User: The target is a DUF2023 domain-containing protein from a Bacteroidales bacterium.

Target sequence: MTYKQHSDADFKVFVHHIYEYQKGLRNLVLHTMSATAKEEVVGYLLRKKIAFHINEVSKNRINVFFGDVRCVNIVKSFNFSSLTHLTDEQDFILGIMLGYDQRLQCERFLKRKSMFTVRQQDESIHKICV

Starting nanobody, numbered sequentially: QVQLVESGGGLVQTGGSLRLSCAASGRTSNVYIMGWFRQAPGKEREFVSSIILYLDETFYANSVKGRFTISRDNAKNTVYLQMNSLKAEDTAVYYCAAIENVYGDSFRESNVDYWGQGTQVTVSS

The predicted pose of the binder on its target:
Amino acid sequence: MTYKQHSDADFKVFVHHIYEYQKGLRNLVLHTMSATAKEEVVGYLLRKKIAFHINEVSKNRINVFFGDVRCVNIVKSFNFSSLTHLTDEQDFILGIMLGYDQRLQCERFLKRKSMFTVRQQDESIHKICV
Amino acid sequence: QVQLVESGGGLVQTGGSLRLSCAASGRTSNVYIMGWFRQAPGKEREFVSSIILYLDETFYANSVKGRFTISRDNAKNTVYLQMNSLKAEDTAVYYCAAIENVYGDSFRESNVDYWGQGTQVTVSS
Repeated sequence: MTYKQHSDADFKVFVHHIYEYQKGLRNLVLHTMSATAKEEVVGYLLRKKIAFHINEVSKNRINVFFGDVRCVNIVKSFNFSSLTHLTDEQDFILGIMLGYDQRLQCERFLKRKSMFTVRQQDESIHKICV
Repeated sequence: QVQLVESGGGLVQTGGSLRLSCAASGRTSNVYIMGWFRQAPGKEREFVSSIILYLDETFYANSVKGRFTISRDNAKNTVYLQMNSLKAEDTAVYYCAAIENVYGDSFRESNVDYWGQGTQVTVSS
């Protein structure tokens, strides 16, 4: 039953992200996946001795943050229930740690502070929140 | 956000046994390691035993190996410390501890996120 509760594709993507982190391509990874995989993912991260933090988005979905312990501790310190509730500063810090394009993250930060772009499209925040 | 409640402490004769329990409640979904520390009068708090809940990997201080056994319930919310062949040196306040994140290191006092209030174990001759 547990074997059938999540797709192999989700887990394969997770394992690929582990590989990217171990090769130094990323310092912090965010992977959103089915909550049914939590036990397997936690076991994997613990066996690999990789720092992580899990944010339970809903009964069905989890955000798995993993990577450098300093990055993970910063994410944990935000004490958020949803990524949509991050402050502008926290959202910026997270985008930089995830390795998103710095210029685009700066532009996103300035738009969020301006309040003049109420219809702004937050493509980067969609990637973070989902 | 996580509360730890110990039980099972008390007075026992040398050579006797006690079983400590620690029940975790609250937002326990991110508790991954639980274990025990103890503090004897006039001494620093020291590691006793720990368990990685999701892997069932157990660890023991050298002073208790072979005498103490840590285990957990099926729900991963309660851990037990079976203490056999008790000695006077085991007299201490035993504290339950829980860790939400692994810091690359194993169960260290500096990494503990939540502490119980402690339970007294006294071993008399």

Advisor: All structures and binding effects here are model predictions, so experiments might show something different.

User: Is Y32H with Y54R harmful or helpful?

Advisor: Harmful, the predictions suggest. The nanobody's Tyr32, in CDR1, rests against target Val42 and Phe52, while its Tyr54, in CDR2, covers target Glu39, Val42 and Leu46. With both replaced by more polar residues, the candidate has no reliable pose.

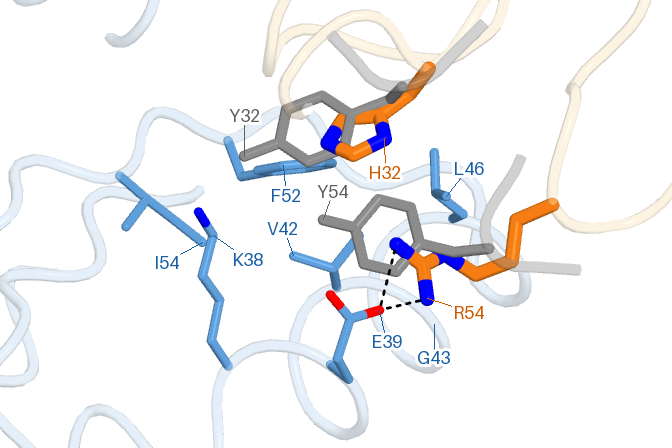
Y54R and Y32H near target Val42, Leu46 and Phe52, with old side chains gray, new ones orange and target residues blue. The close-ups each come from a single predicted structure, whose polar contacts are dashed; the text follows the consensus of the predictions, so the two can differ.

User: In which direction does S29I with G104D push binding?

Advisor: Upward, as modelled, making this the baseline. Ile29 gives up serine's hydrogen bond to target Glu56 but lies against Glu56 and Ile54, keeping a backbone hydrogen bond to Lys38. The binder's Tyr54 also gains a hydrogen bond to target Lys38. Asp104 in CDR3 makes no lasting contact, so isoleucine's nonpolar surface is the likelier cause.

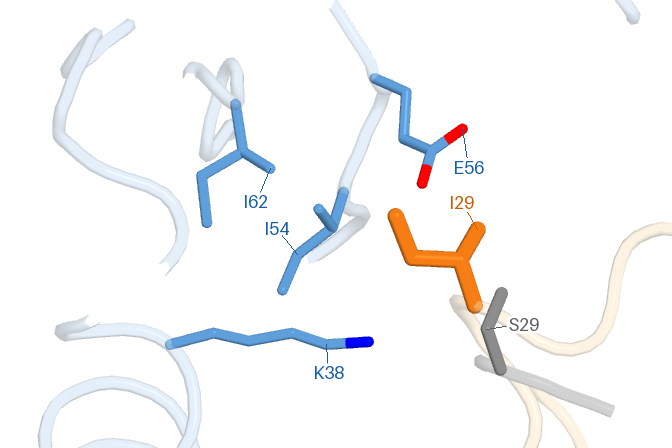
S29I beside target Lys38, Ile54 and Glu56.

User: I29Y with Y32R: keep or toss, binding-wise?

Advisor: Toss; predicted binding worsens greatly. No dependable pose remains. Tyrosine may be too bulky for Ile29's place, and arginine may bring unwelcome charge to target Val42 and Phe52.

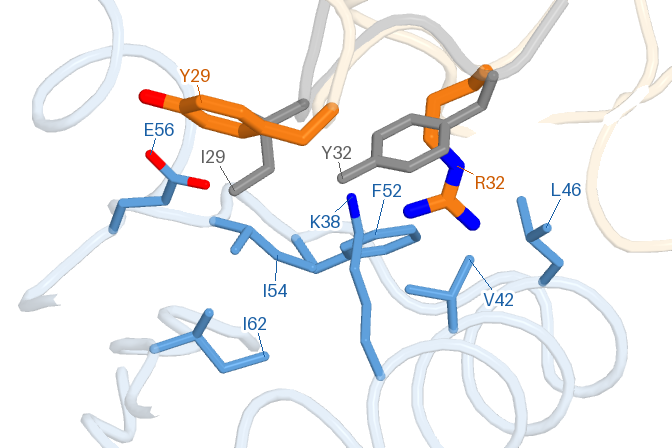
I29Y and Y32R, laid onto the baseline pose, near target Val42, Phe52 and Ile54.

User: Does the Y54N, L55P variant represent an improvement in binding?

Advisor: No, a large predicted regression, with no trustworthy pose. The binder's Tyr54 and Leu55 together cover a target helix, Leu55 meeting Gly43, Leu46 and Arg47. Asparagine offers less surface, and proline may distort CDR2.

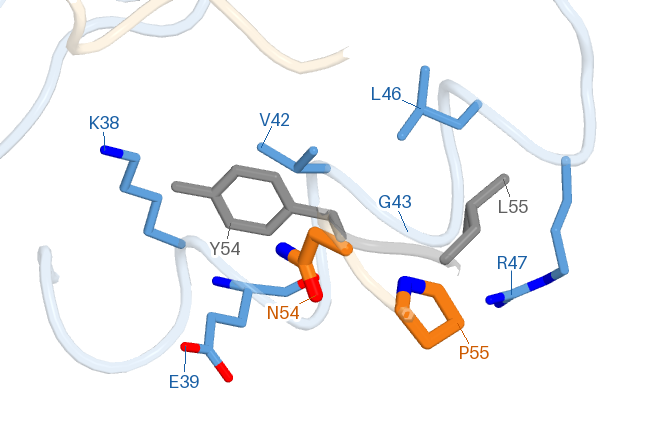
Y54N and L55P by target Val42, Leu46 and Arg47.

User: Is combining I52F, Y103F and D113W harmful or helpful?

Advisor: Very harmful, apparently; the model cannot place it reliably. In the baseline, Tyr103 of CDR3 touches target Ala51 and Val69 and hydrogen-bonds to Asn73, which phenylalanine's ring cannot do. The binder's Ile52 and Asp113 have little or no contact, and the culprit is unclear.

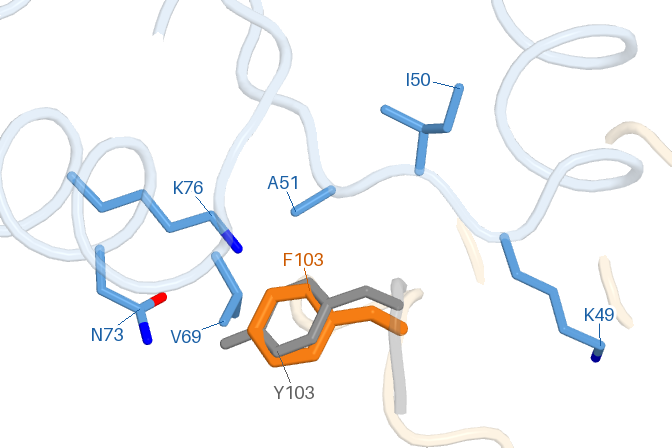
Y103F near target Ala51, Val69 and Asn73.

User: Which way does Y32D with Y103I push binding?

Advisor: Sharply downward in the prediction. Ile103 retains target Ala51 and Val69 but loses the Asn73 hydrogen bond. Asp32 only grazes target Val42, Leu46 and Phe52, where a negative charge is probably poorly tolerated.

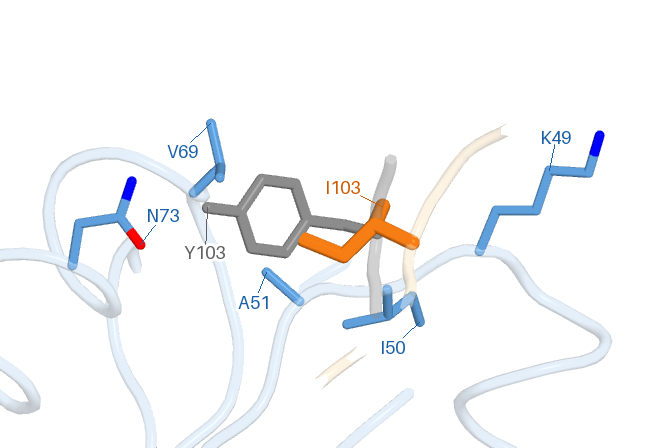
Y103I near target Ala51, Val69 and Asn73.

User: L55Y with V102Y: keep or toss?

Advisor: Toss; computed binding is much worse, and the pose becomes uncertain. Both original side chains touch target Leu46, with Val102 also reaching Phe52. Two large rings may crowd this patch.

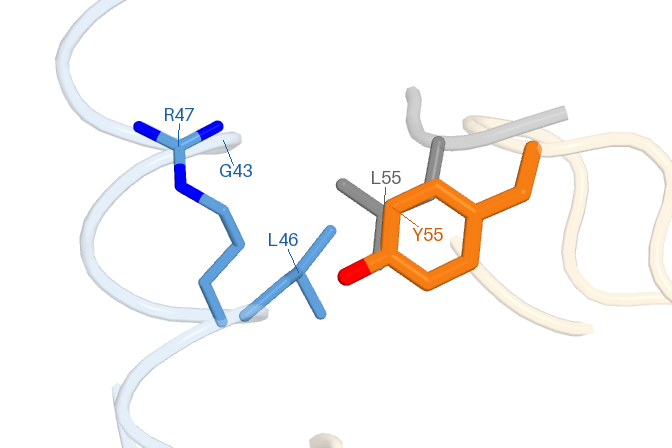
L55Y beside target Gly43, Leu46 and Arg47.

User: Is the Y54F, L55G variant an improvement?

Advisor: No, a steep predicted decline, without a convincing pose. Phenylalanine lacks tyrosine's hydrogen-bonding hydroxyl, and glycine removes the side chain that covers target Gly43, Leu46 and Arg47. Either loss could matter.

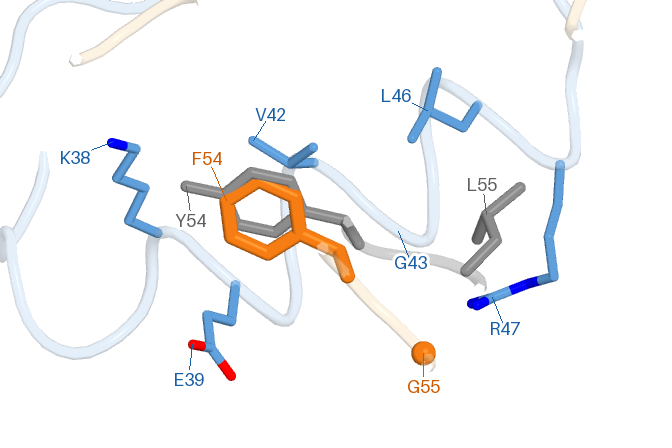
Y54F and L55G by target Lys38, Leu46 and Arg47.

User: Is Y54R with Y103M harmful or helpful?

Advisor: Very harmful, by prediction, and no pose is well supported. Both tyrosines supply packing and a hydrogen bond in the baseline. Arginine could meet repulsion from target Lys38, though methionine's share is unknown.

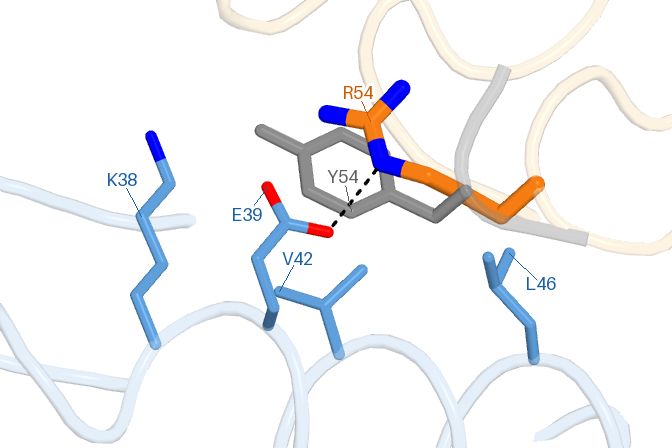
Y54R near target Lys38, Glu39, Val42 and Leu46.

User: In which direction does Y32W with D113K push binding?

Advisor: Far downward, as computed, with no settled pose. Tryptophan adds bulk by target Val42 and Phe52. Asp113 has no stable contact in the baseline, but lysine there might repel target Lys76, the aspartate's salt-bridge partner in the starting design.

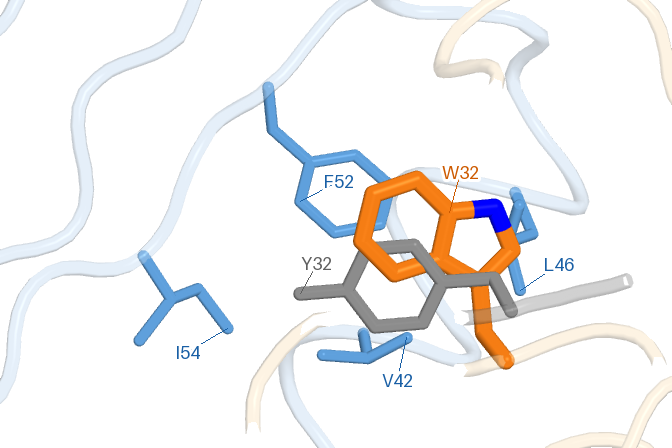
Y32W near target Val42, Phe52 and Ile54.

User: Y54F with L55H: keep or toss?

Advisor: Toss; expected binding drops heavily, and placement is again unreliable. Tyr54's hydroxyl goes, and a polar ring replaces leucine against target Leu46. Because both Y54F candidates also change Leu55, neither isolates the hydroxyl's value.

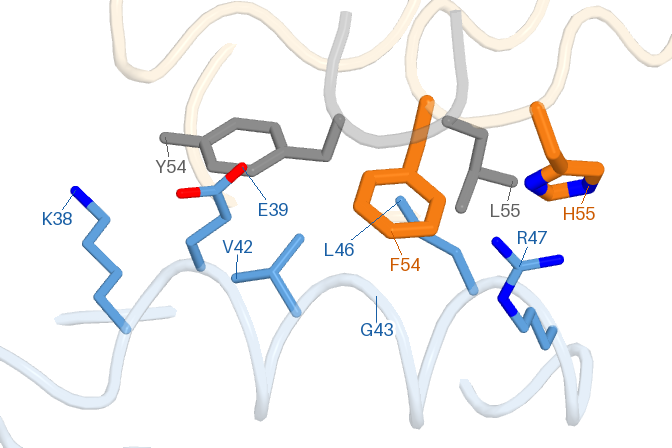
Y54F and L55H by target Lys38, Gly43 and Leu46.

User: Does combining Y32W, D105E and D113Y improve binding?

Advisor: No, it is a predicted regression. Trp32 adds target Lys38 and Ile54 to tyrosine's contacts, Glu105 preserves the salt bridge to target Lys49, and Tyr113 hydrogen-bonds to target Lys76. These richer contacts do not explain the decline.

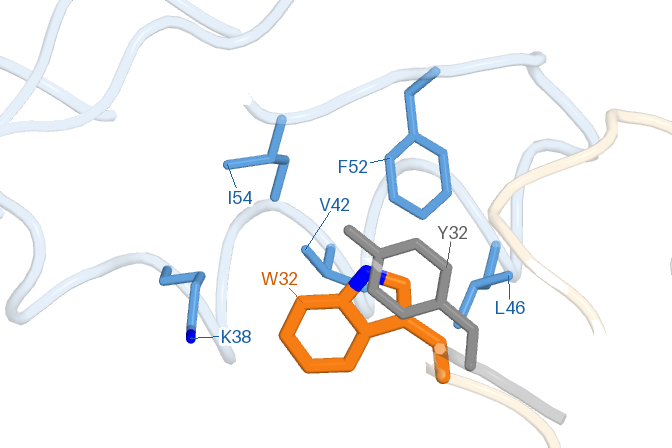
Y32W among target Lys38, Val42, Phe52 and Ile54.

User: Is R27S with N30H harmful or helpful?

Advisor: Harmful, the model suggests. Ser27 loses arginine's faint contact with target Asn79 and Ser81. His30 keeps asparagine's hydrogen bond to the target's Ile54 backbone, but loses packing there and the hydrogen bond to His53. Neighboring Ile29 also lets go of target Lys38 and Ile54, suggesting that CDR1 sits less snugly.

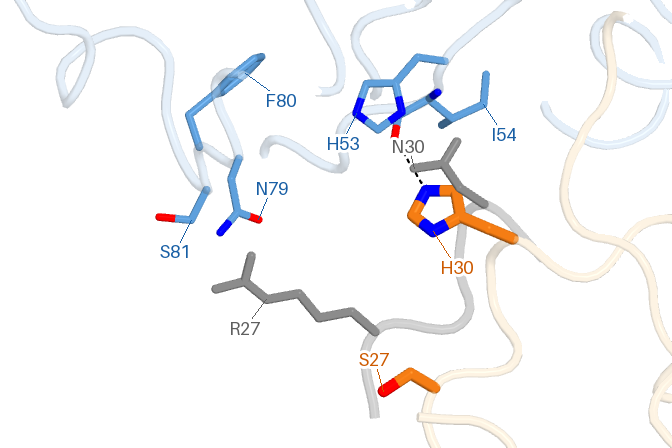
N30H and R27S near target His53, Ile54 and Asn79.

User: Where do I29S, E100D and Y103S together push binding?

Advisor: Nowhere much; predicted binding stays about level, and the baseline stands. Ser29 trades packing for a hydrogen bond to target Glu56, and Ser103 keeps only target Val69. Asp100 forms a salt bridge to target Lys76, which glutamate only brushes, perhaps offsetting the losses.

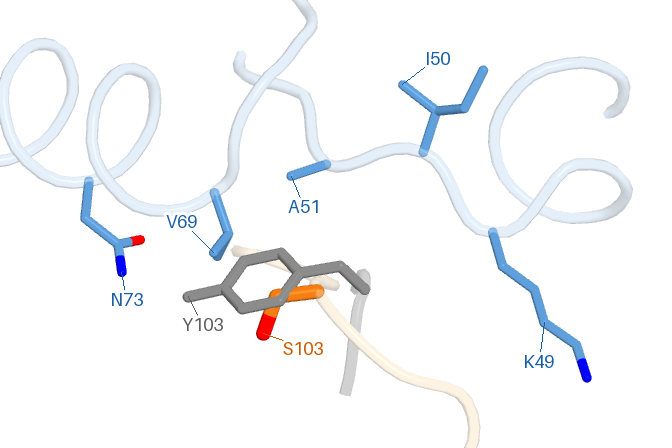
Y103S near target Ala51, Val69 and Asn73.

User: Y32N, N101M and Y103L: keep or toss?

Advisor: Keep; modelled binding improves, giving a new baseline. Asn101 only skims target Lys76, whereas Met101 settles against target Ala51 and Val72. Leu103 holds target Ala51 and Val69 without the Asn73 hydrogen bond, and Asn32 retains Phe52 but loses Val42. Methionine's new hydrophobic contact plausibly helps, although it is not tested alone. Neither tyrosine appears indispensable.

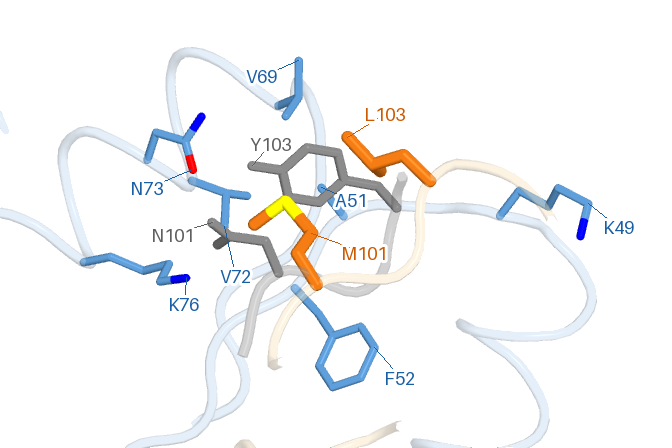
Y103L and N101M by target Ala51, Val69 and Val72.

User: Does the R27K, I33L variant represent an improvement?

Advisor: Yes, a predicted improvement, and it becomes the baseline. Lys27 gives up the hydrogen bond that arginine now makes to target Asn79 and just brushes Phe80. Leu33, like isoleucine, has no persistent target contact. The binder's Tyr54 regains target Leu46, but the contacts offer no clear explanation.

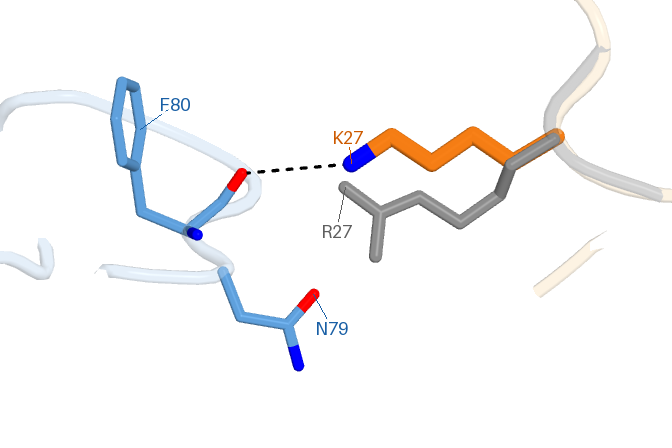
R27K near target Asn79 and Phe80.

User: Is combining Y54L, M101N and L103P harmful or helpful?

Advisor: Very harmful, according to the prediction. The binder's Leu54 keeps target Glu39, Val42 and Leu46 but loses Lys38, hydrogen bond included. Asn101 abandons target Ala51 and Val72, and Pro103 retains only Val69. Both CDR2 and CDR3 seem to loosen.

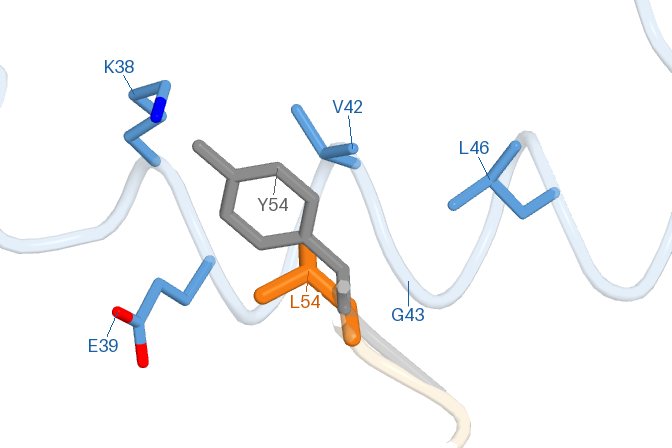
Y54L near target Lys38, Glu39, Val42 and Leu46.

User: In which direction does Y54L with M101G push binding?

Advisor: Steeply downward, as modelled. Leu54 again misses target Lys38, and Gly101 cannot reach Ala51 or Val72. The salt bridge to target Lys76 passes from Glu100 to Asp113. A large drop therefore needs no proline, though the roles of Tyr54 and Met101 remain entangled.

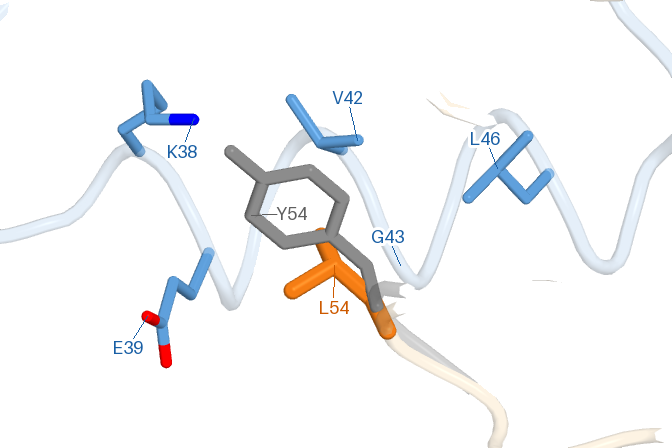
Y54L beside target Lys38, Val42 and Leu46.

User: Which design comes out best overall?

Advisor: The one carrying R27K, S29I, Y32N, I33L, N101M, Y103L and G104D. It is predicted to bind far better than the start, with a confidently modelled interface.

Final sequence: QVQLVESGGGLVQTGGSLRLSCAASGKTINVNLMGWFRQAPGKEREFVSSIILYLDETFYANSVKGRFTISRDNAKNTVYLQMNSLKAEDTAVYYCAAIEMVLDDSFRESNVDYWGQGTQVTVSS

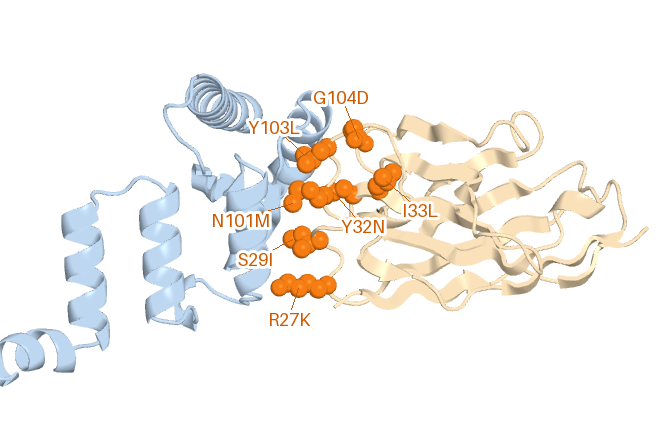
The final complex, with the target pale blue, the binder pale orange and side chains that differ from the start as orange spheres.

User: What does this target want from a binder?

Advisor: The predictions favor covering its helix from Lys38 to Arg47 with the binder's Tyr54 and Leu55, supported by Val102 against target Leu46. Every candidate replacing one of these fares worse, though always with multiple substitutions.

In CDR3, they favor flexible or branched nonpolar side chains, Met101 and Leu103, against target Ala51, Val69 and Val72. In CDR1, they favor Ile29 against target Ile54, Asn30 hydrogen-bonding to target His53 and the Ile54 backbone, and a neutral asparagine or tyrosine at 32 beside target Phe52.

Complementary charges complete the modelled interface: binder Glu100 with target Lys76, binder Asp105 with target Lys49, and the binder's framework Lys76 with target Glu39.

The predictions argue against charge or tryptophan at binder position 32, disturbing Tyr54 and Leu55, or shrinking Met101. Extra contacts alone do not guarantee better predicted binding.